Researcher: The target is a peptidase S26 domain-containing protein from Candidatus Woykebacteria, possibly just one domain of it.

Target sequence: MWFPFSRYKVVGHSMEPTFRDGDPLWVNRLSYLFSSPKLDDIVTIQLQGQRGKVLLKKIKKVTKDSKYFVEGLNKTDSYDSRHFGPIDKNKILGKVIKKY

Starting antibody Fv: VH: QVQLPESGPRLVKPSETLSLTCSVSGESITGLNYSWTWIRQHPGKGLEWIGNIYPGGVTFYSPSLKTRLTISIDTSKNQFYLRLNSATAADTAVYYCARSGDPYRPSEGSDGGMDVWGQGTTVTVSS VL: DIVMTQSPLSLPVTPGEPASISCRSSQSLVDSNGDNELDWYLQKPGQSPQLLIYLASNRASGVPDRFSGSGSGTYFTLKISRVEAEDVGVYYCMQGDLTSATFGQGTKVEIK

The two are predicted to dock like this:
Amino acid sequence: MWFPFSRYKVVGHSMEPTFRDGDPLWVNRLSYLFSSPKLDDIVTIQLQGQRGKVLLKKIKKVTKDSKYFVEGLNKTDSYDSRHFGPIDKNKILGKVIKKY
Amino acid sequence: QVQLPESGPRLVKPSETLSLTCSVSGESITGLNYSWTWIRQHPGKGLEWIGNIYPGGVTFYSPSLKTRLTISIDTSKNQFYLRLNSATAADTAVYYCARSGDPYRPSEGSDGGMDVWGQGTTVTVSS
Amino acid sequence: DIVMTQSPLSLPVTPGEPASISCRSSQSLVDSNGDNELDWYLQKPGQSPQLLIYLASNRASGVPDRFSGSGSGTYFTLKISRVEAEDVGVYYCMQGDLTSATFGQGTKVEIK
Repeated sequence: MWFPFSRYKVVGHSMEPTFRDGDPLWVNRLSYLFSSPKLDDIVTIQLQGQRGKVLLKKIKKVTKDSKYFVEGLNKTDSYDSRHFGPIDKNKILGKVIKKY
Repeated sequence: QVQLPESGPRLVKPSETLSLTCSVSGESITGLNYSWTWIRQHPGKGLEWIGNIYPGGVTFYSPSLKTRLTISIDTSKNQFYLRLNSATAADTAVYYCARSGDPYRPSEGSDGGMDVWGQGTTVTVSS
Repeated sequence: DIVMTQSPLSLPVTPGEPASISCRSSQSLVDSNGDNELDWYLQKPGQSPQLLIYLASNRASGVPDRFSGSGSGTYFTLKISRVEAEDVGVYYCMQGDLTSATFGQGTKVEIK
């Protein structure tokens, strides 16, 4: 894809109340070309290559070896790093820039 | 009360696999506030972190042991495991399991860090 | 890799007196949240280690208030305001960040 922005529609409840099911978002897929993901960034992730489901999570911690602990905002209804631990940067597809 | 008894053979022959089990009682191993950790202590020496595992099965290993090390989890048995291949006398140690808490989300009865430890099991690697 | 260096390695103490143990890391232990990821553990003779302090300064549940932790960045201190006979054992600092951990060499505290 040449276009740096992609449309993402929120699925599920893991980011409630901030992002509700069906909310349309813009995602910048080039945000991390020249900078690293940071604490509190809202990101799209994909754990199992192109076959994996795209998830929306918030970065809650960055480890010293540059891995990213991500969580949903709705802690009781989120499959996140509490299950699968910190993830590598290459699992982070882009940064959410706004709801539209 | 949460308890983490370690079990497994006390004597392992060189070149064989060191295999240990940590049985978690008093809580579910699938709890979202913890990762599960192996630590060892050589005779007369300090503590050495071996590795950990998250409830979903993702592991992180000490670089010095990574090539020989497998940590796994069986959530249906509420257990996690240590396998260390190609054992040598240098692997003789007391082995501990522990749970590691999330320091940003402490709850009643849990803290950040390794707040619950097993009693330890001595493994000797000798002919 | 992060190297953790404790001082002293042996600390003879007199009951009722204060004691202090230091821990230095080869890199800053400040995490992405601004907290210092440094724990202190005590291993009493014949026992498993027990957590004393996490995030440099937070006492774990059930730890007496005579124990306190302080420091930031690369230099940290555990203090015992009034040593008791039950405080003997080996004290370890540890750094860890969810994917790895490193212990210091230990400080053996014993009664003079």

Modeller: All the structures and effects we discuss come from a structural model, so they are plausible predictions that no experiment has checked.

Researcher: The first round pairs H:Y104L with L:G96R, numbering sequentially along the heavy (H:) and light (L:) chains and leaving target residues unprefixed. In CDR-H3, H:Y104 only grazes K61, while L:G96 in CDR-L3 has no lasting contact. What happens?

Modeller: The pair is predicted to strengthen binding and becomes the working design. H:L104 packs against K60, K61 and F69, and L:R96 brushes K64. L:D31 gains a salt bridge to K61, and L:I2 meets K64. Leucine plausibly suits the aromatic ring and lysine hydrocarbon stems, but neither change can be credited separately.

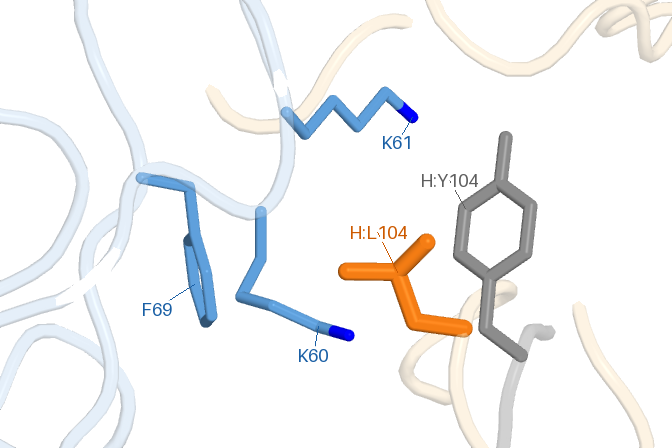
H:Y104L beside K60, K61 and F69, with the old side chain gray, the new one orange and target residues blue. In every panel, a dashed line is a polar contact in that particular model; a bond that most other predictions lack is treated as absent in the text.

Researcher: Next come H:L32V and L:N33E. H:L32 in CDR-H1 rests on the helical residues R82 and H83, and L:N33 in CDR-L1 touches L39.

Modeller: Computed binding goes down, so neither is kept. Both new residues retain those contacts, while L:D97 loses a salt bridge to K64. A charged glutamate may sit poorly against hydrophobic L39, though the paired changes leave that uncertain.

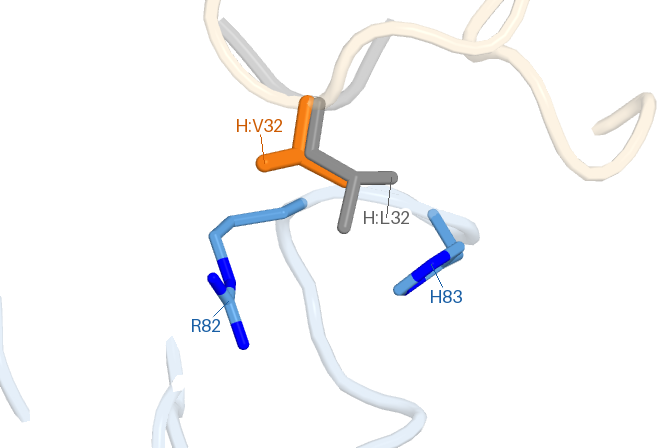
H:L32V with target residues R82 and H83.

Researcher: What about H:D102S with L:N33S? The CDR-H3 aspartate lies near the similarly charged E71, and the asparagine lies against L39.

Modeller: Predicted binding stays about level, and the working design stands. H:S102 grazes F69, L:S33 lets go of the target, and L:R96 comes near positive K61. Relieved repulsion might offset the lost packing, or neither may matter much.

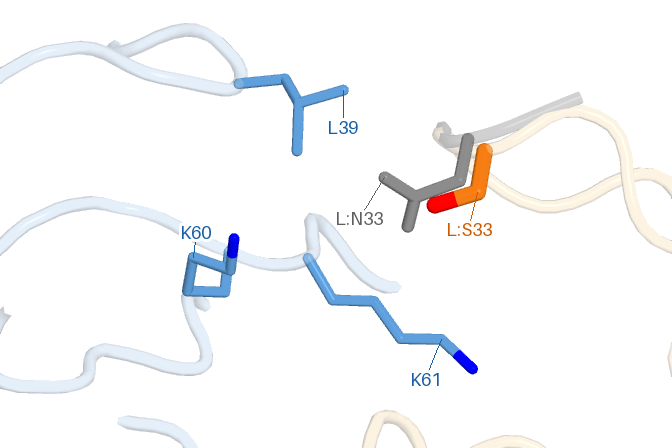
L:N33S near target residues L39, K60 and K61.

Researcher: And H:L32G alone, removing the side chain that lies on R82 and H83?

Modeller: It makes little difference to computed binding and is not adopted. Glycine loses the contact, but H:N33 now meets R82 and H:P55 meets H83, so neighbours seem to compensate. The L:D97 bridge to K64 disappears here too, which suggests it is dispensable.

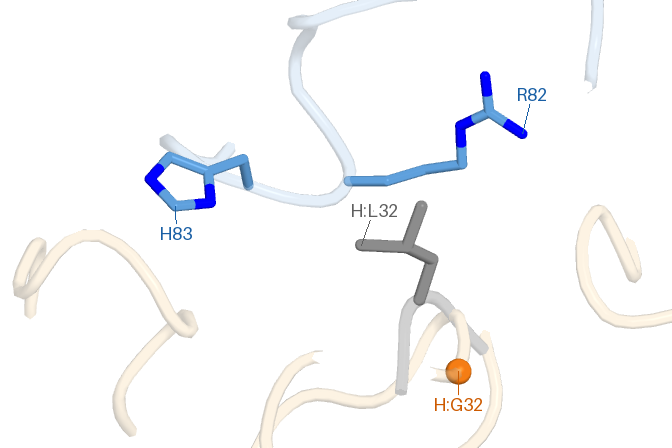
H:L32G with target residues R82 and H83.

Researcher: Now take H:V58I and L:L98Y. H:V58 in CDR-H2 touches F84, and L:L98 in CDR-L3 sits among K61, T63, F69 and P86.

Modeller: Together they are predicted to destabilize the complex, and both are dropped. Isoleucine keeps F84, but tyrosine loses T63, and H:L104 comes off K60, although L:R96 gains a backbone hydrogen bond with K64. The larger ring may crowd this patch, but the isoleucine could also be responsible.

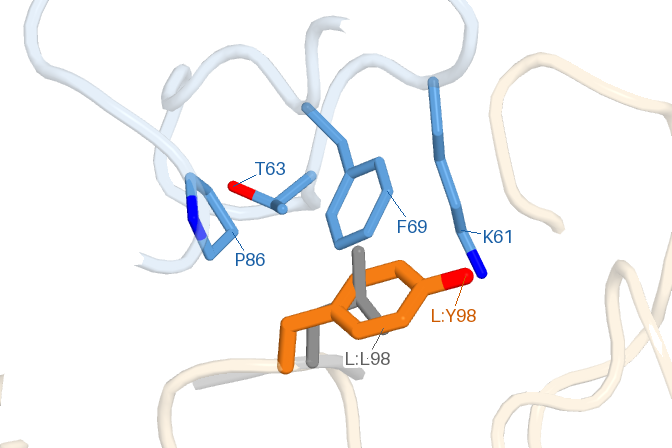
L:L98Y among target residues K61, T63, F69 and P86.

Researcher: How do H:L32P and H:P55I fare? The leucine leans on R82 and H83, which the CDR-H2 proline scarcely reaches.

Modeller: Computed binding holds roughly steady, so nothing carries forward. H:P32 keeps both partners and H:I55 settles against H83. This helix surface appears to accept several side-chain shapes.

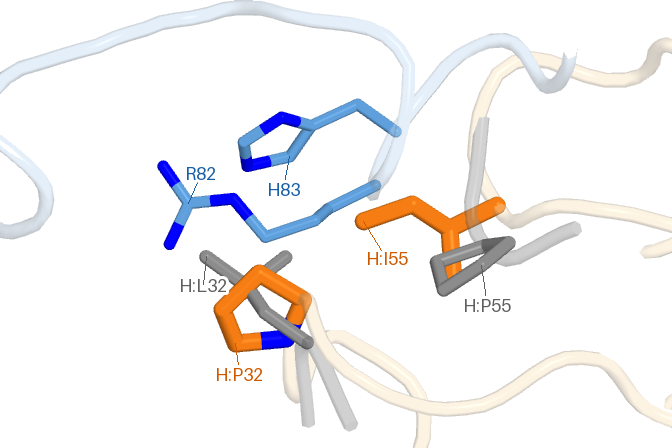
H:L32P and H:P55I beside target residues R82 and H83.

Researcher: Consider L:D97W. This CDR-L3 aspartate packs against T63, hydrogen-bonds to the K64 backbone and pairs with its charge, all close to negative D65.

Modeller: That is predicted to weaken binding sharply, and it is discarded. The variant has no reliable bound arrangement, so I cannot describe new contacts. Tryptophan probably is too bulky here, and it lacks the carboxylate that accepts the backbone hydrogen bond.

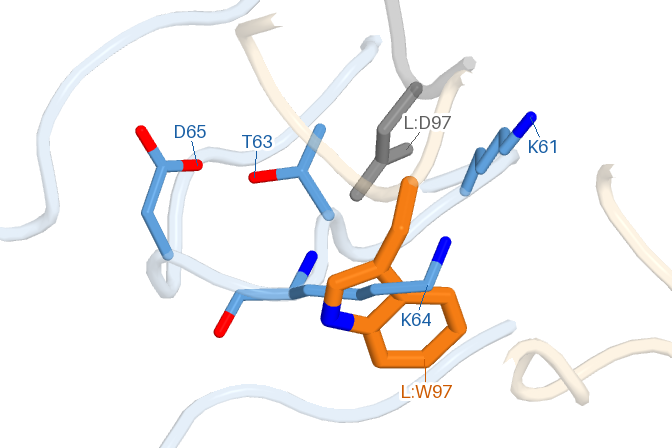
L:D97W laid onto the earlier design's pose, with K61, T63, K64 and D65.

Researcher: Suppose two charges are reversed, with H:R105E and L:D97K. H:R105 in CDR-H3 touches K75 and is near R82, both positive, while L:D97 lies by T63, K64 and D65.

Modeller: Computed binding falls steeply, again without a trustworthy pose, and we keep the working design. Each swap looks as though it should relieve a repulsion, but lysine would also face K64 and could not accept its backbone hydrogen bond. I cannot separate the two effects.

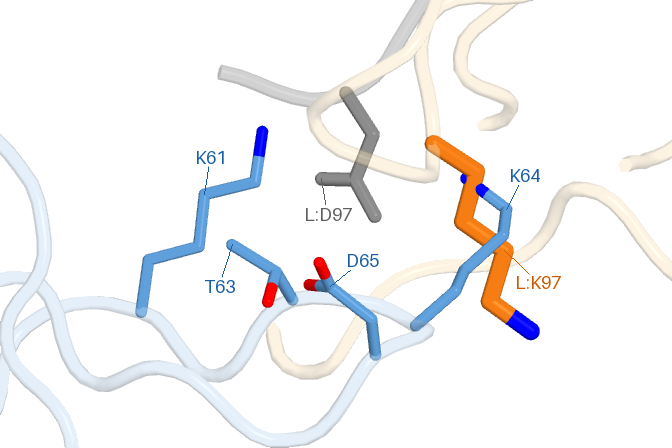
L:D97K laid onto the earlier design's pose, with K61, T63, K64 and D65.

Researcher: What of H:F60Y with L:D97E? H:F60 in CDR-H2 contacts K67 and P86, and L:D97 holds T63 and K64.

Modeller: A large destabilization of the complex is predicted, so both are rejected. Tyrosine keeps its partners and adds a hydrogen bond to the P86 backbone. Glutamate touches K64 but loses the hydrogen bond, salt bridge and T63 contact. Although this change is not isolated, all three replacements suggest that aspartate's short reach matters and negative charge alone is insufficient.

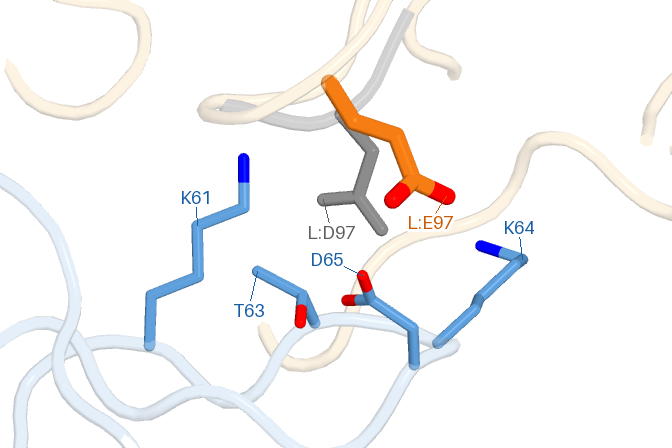
L:D97E with target residues K61, T63, K64 and D65.

Researcher: Then there is L:L98G, removing the leucine that contacts K61, T63, F69 and P86.

Modeller: Computed binding goes up, making this the working design. Glycine hardly touches F69 and P86, and H:F60 leaves K67 and P86. However, H:P103 now packs against F69, L:L29 against K64 and L:D31 against T63, while H:D102 is no longer close to E71. Less bulk, or a more flexible backbone, probably lets the surrounding loops seat better.

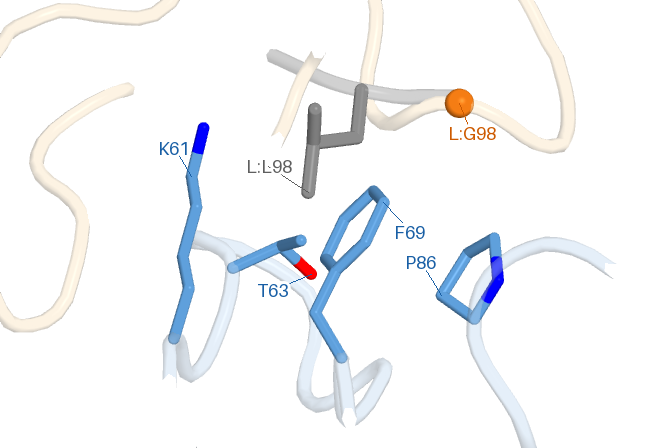
L:L98G among target residues K61, T63, F69 and P86.

Researcher: What if L:G98L is combined with H:S35P? The glycine just skims F69 and P86, and the CDR-H1 serine has no stable target contact.

Modeller: This is predicted to weaken binding, so glycine and serine stay. H:P35 also makes no lasting contact. Leucine regains its old partners, but H:P103 loses F69 and L:L29 loses K64. That looks like the previous round undone, though proline may contribute indirectly.

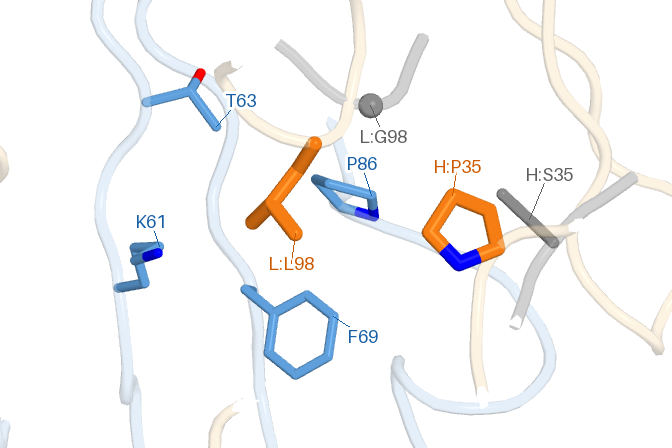
L:G98L, made together with H:S35P, beside K61, T63, F69 and P86.

Researcher: Does H:L32T matter, putting a small polar residue where leucine meets R82 and H83?

Modeller: Predicted binding is essentially unchanged, and leucine remains. Threonine touches the same residues, supporting the idea that this position is permissive.

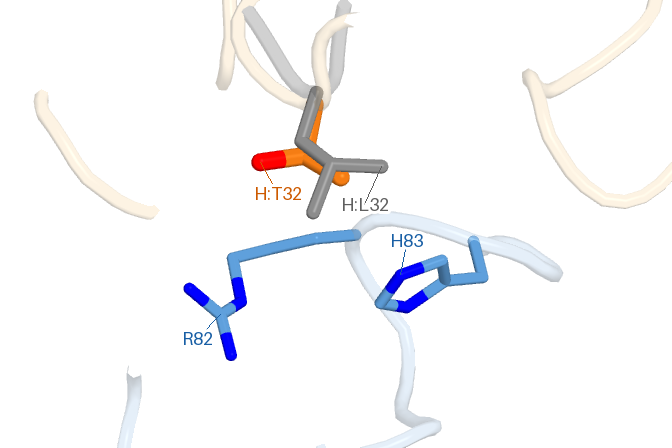
H:L32T with target residues R82 and H83.

Researcher: And H:L104F? In the working design, that leucine now lies against F69 and E71.

Modeller: The complex is predicted to be about equally stable, so the change is not taken. Phenylalanine covers K60, K61 and F69, and H:R105 gains contact with R82. Either nonpolar side chain seems adequate beside F69.

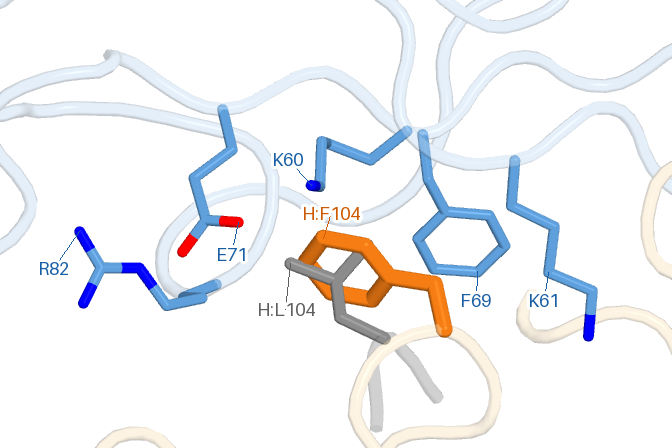
H:L104F with target residues K60, K61, F69, E71 and R82.

Researcher: Take H:L32I with L:G98L. H:L32 contacts R82 and H83, while L:G98 has only a glancing touch on F69 and P86.

Modeller: Down goes computed binding, and neither is retained. Isoleucine preserves the helix contacts. L:L98 fills its former patch, but L:L29 loses K64, L:D31 loses T63, and L:S32 loses its backbone-to-backbone hydrogen bond with V62. The leucine is the likelier cause, apparently displacing CDR-L1.

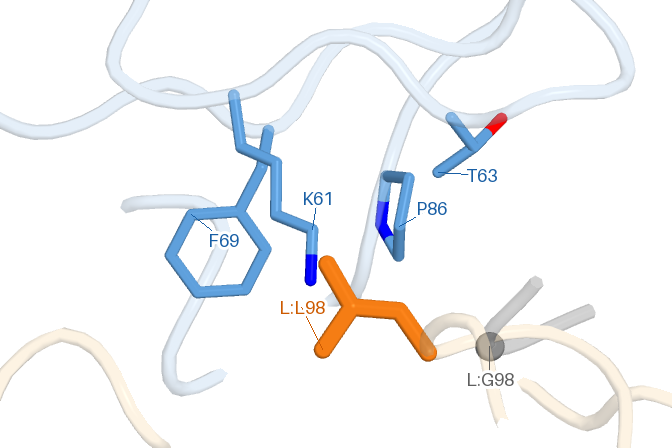
L:G98L with target residues K61, T63, F69 and P86.

Researcher: How about H:L32G with L:R96N? The leucine sits on R82 and H83. The arginine is near positive K61 and makes a backbone hydrogen bond with K64.

Modeller: They are predicted to destabilize the complex severely and are set aside. Neither new residue holds the target. Neighbours again cover the helix, but L:L29 leaves K64, and L:D31 loses T63 and its K61 salt bridge. Since H:L32G was neutral on the earlier working design, suspicion falls on L:R96N. Arginine may help organize the light-chain loops despite the nearby positive charge.

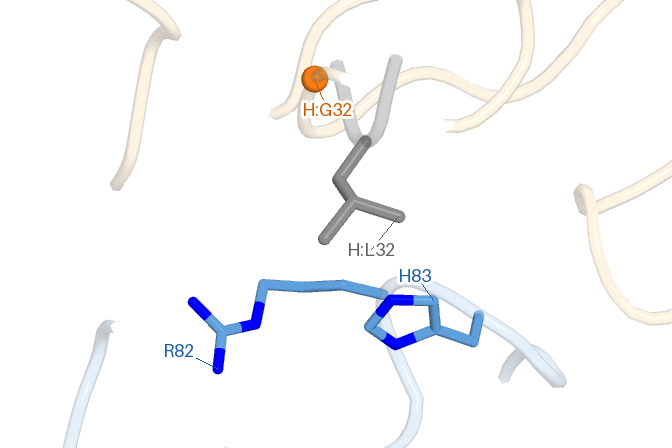
H:L32G with target residues R82 and H83.

Researcher: What does H:P55I do by itself, given the proline's faint contact with R82 and H83?

Modeller: Computed binding barely moves, and proline stays. Isoleucine packs against H83, but extra contact with this helix seems to bring little.

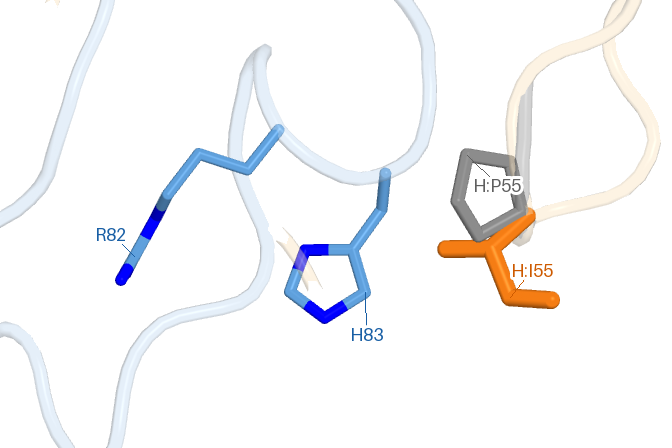
H:P55I beside target residues R82 and H83.

Researcher: Next are H:L32N and L:Q95S. H:L32 touches R82 and H83, and L:Q95 in CDR-L3 both packs against K64 and hydrogen-bonds to it.

Modeller: The prediction is weaker binding, so the working design is unchanged. Both replacements lose contact, although H:N33 picks up R82 and H:R105 forms a salt bridge with E71. Given the tolerance at H:32, the likelier explanation is that serine is too short to reach K64.

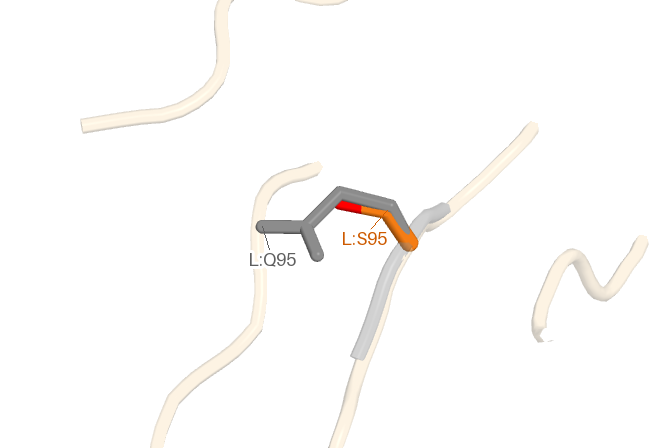
L:Q95S with the old binder laid onto the new pose, and no target residue near enough to draw.

Researcher: And H:P103E with L:S32N? The CDR-H3 proline rests on F69. The CDR-L1 serine packs against V62 and hydrogen-bonds to its backbone through both side chain and main chain.

Modeller: Computed binding drops a long way, and both are left out. H:E103 keeps F69 and gains a salt bridge to K61, but L:N32 merely brushes L39, K61 and V62. L:L29 also loses K64. Asparagine may be too large for the close backbone pairing, though losing proline's rigidity could matter too.

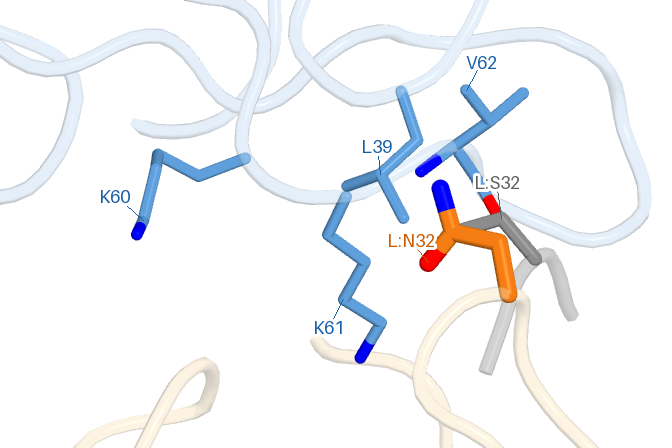
L:S32N with target residues L39, K60, K61 and V62.

Researcher: Which design comes out best overall?

Modeller: The one carrying H:Y104L, L:G96R and L:L98G. It is predicted to bind much more strongly than the starting antibody, with moderate confidence in the modelled interface.

Final sequence: VH: QVQLPESGPRLVKPSETLSLTCSVSGESITGLNYSWTWIRQHPGKGLEWIGNIYPGGVTFYSPSLKTRLTISIDTSKNQFYLRLNSATAADTAVYYCARSGDPLRPSEGSDGGMDVWGQGTTVTVSS VL: DIVMTQSPLSLPVTPGEPASISCRSSQSLVDSNGDNELDWYLQKPGQSPQLLIYLASNRASGVPDRFSGSGSGTYFTLKISRVEAEDVGVYYCMQRDGTSATFGQGTKVEIK

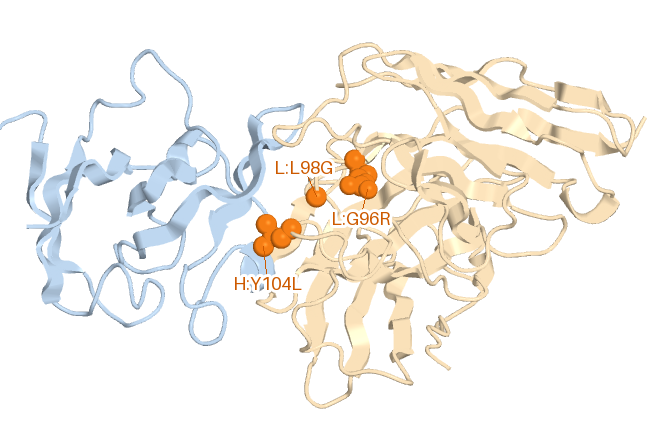
The whole final complex, with the target pale blue, the binder pale orange and side chains that differ from the start as orange spheres.

Researcher: So what does this target want from a binder?

Modeller: The predictions favor a close fit along K61 to K64, with acidic and hydrogen-bonding partners. L:D31, L:E37 and H:D111 form salt bridges with K61, and L:E37 also pairs with K64. They favor a small serine at L:32 against the V62 backbone, glutamine at L:95 reaching K64, arginine at L:96, a short aspartate at L:97 and glycine at L:98, although several of these preferences rest on paired changes.

Nonpolar H:P103 and H:L104 cover F69, with phenylalanine also acceptable at H:104. H:Y54 and H:V58 cover F84, and H:G56 pairs with the H83 backbone, while H:32 and H:55 tolerate variety. The predictions argue against bulk at L:98, longer side chains at L:97, and gaining one salt bridge or packing contact at the expense of the light chain's fit along K61 to K64.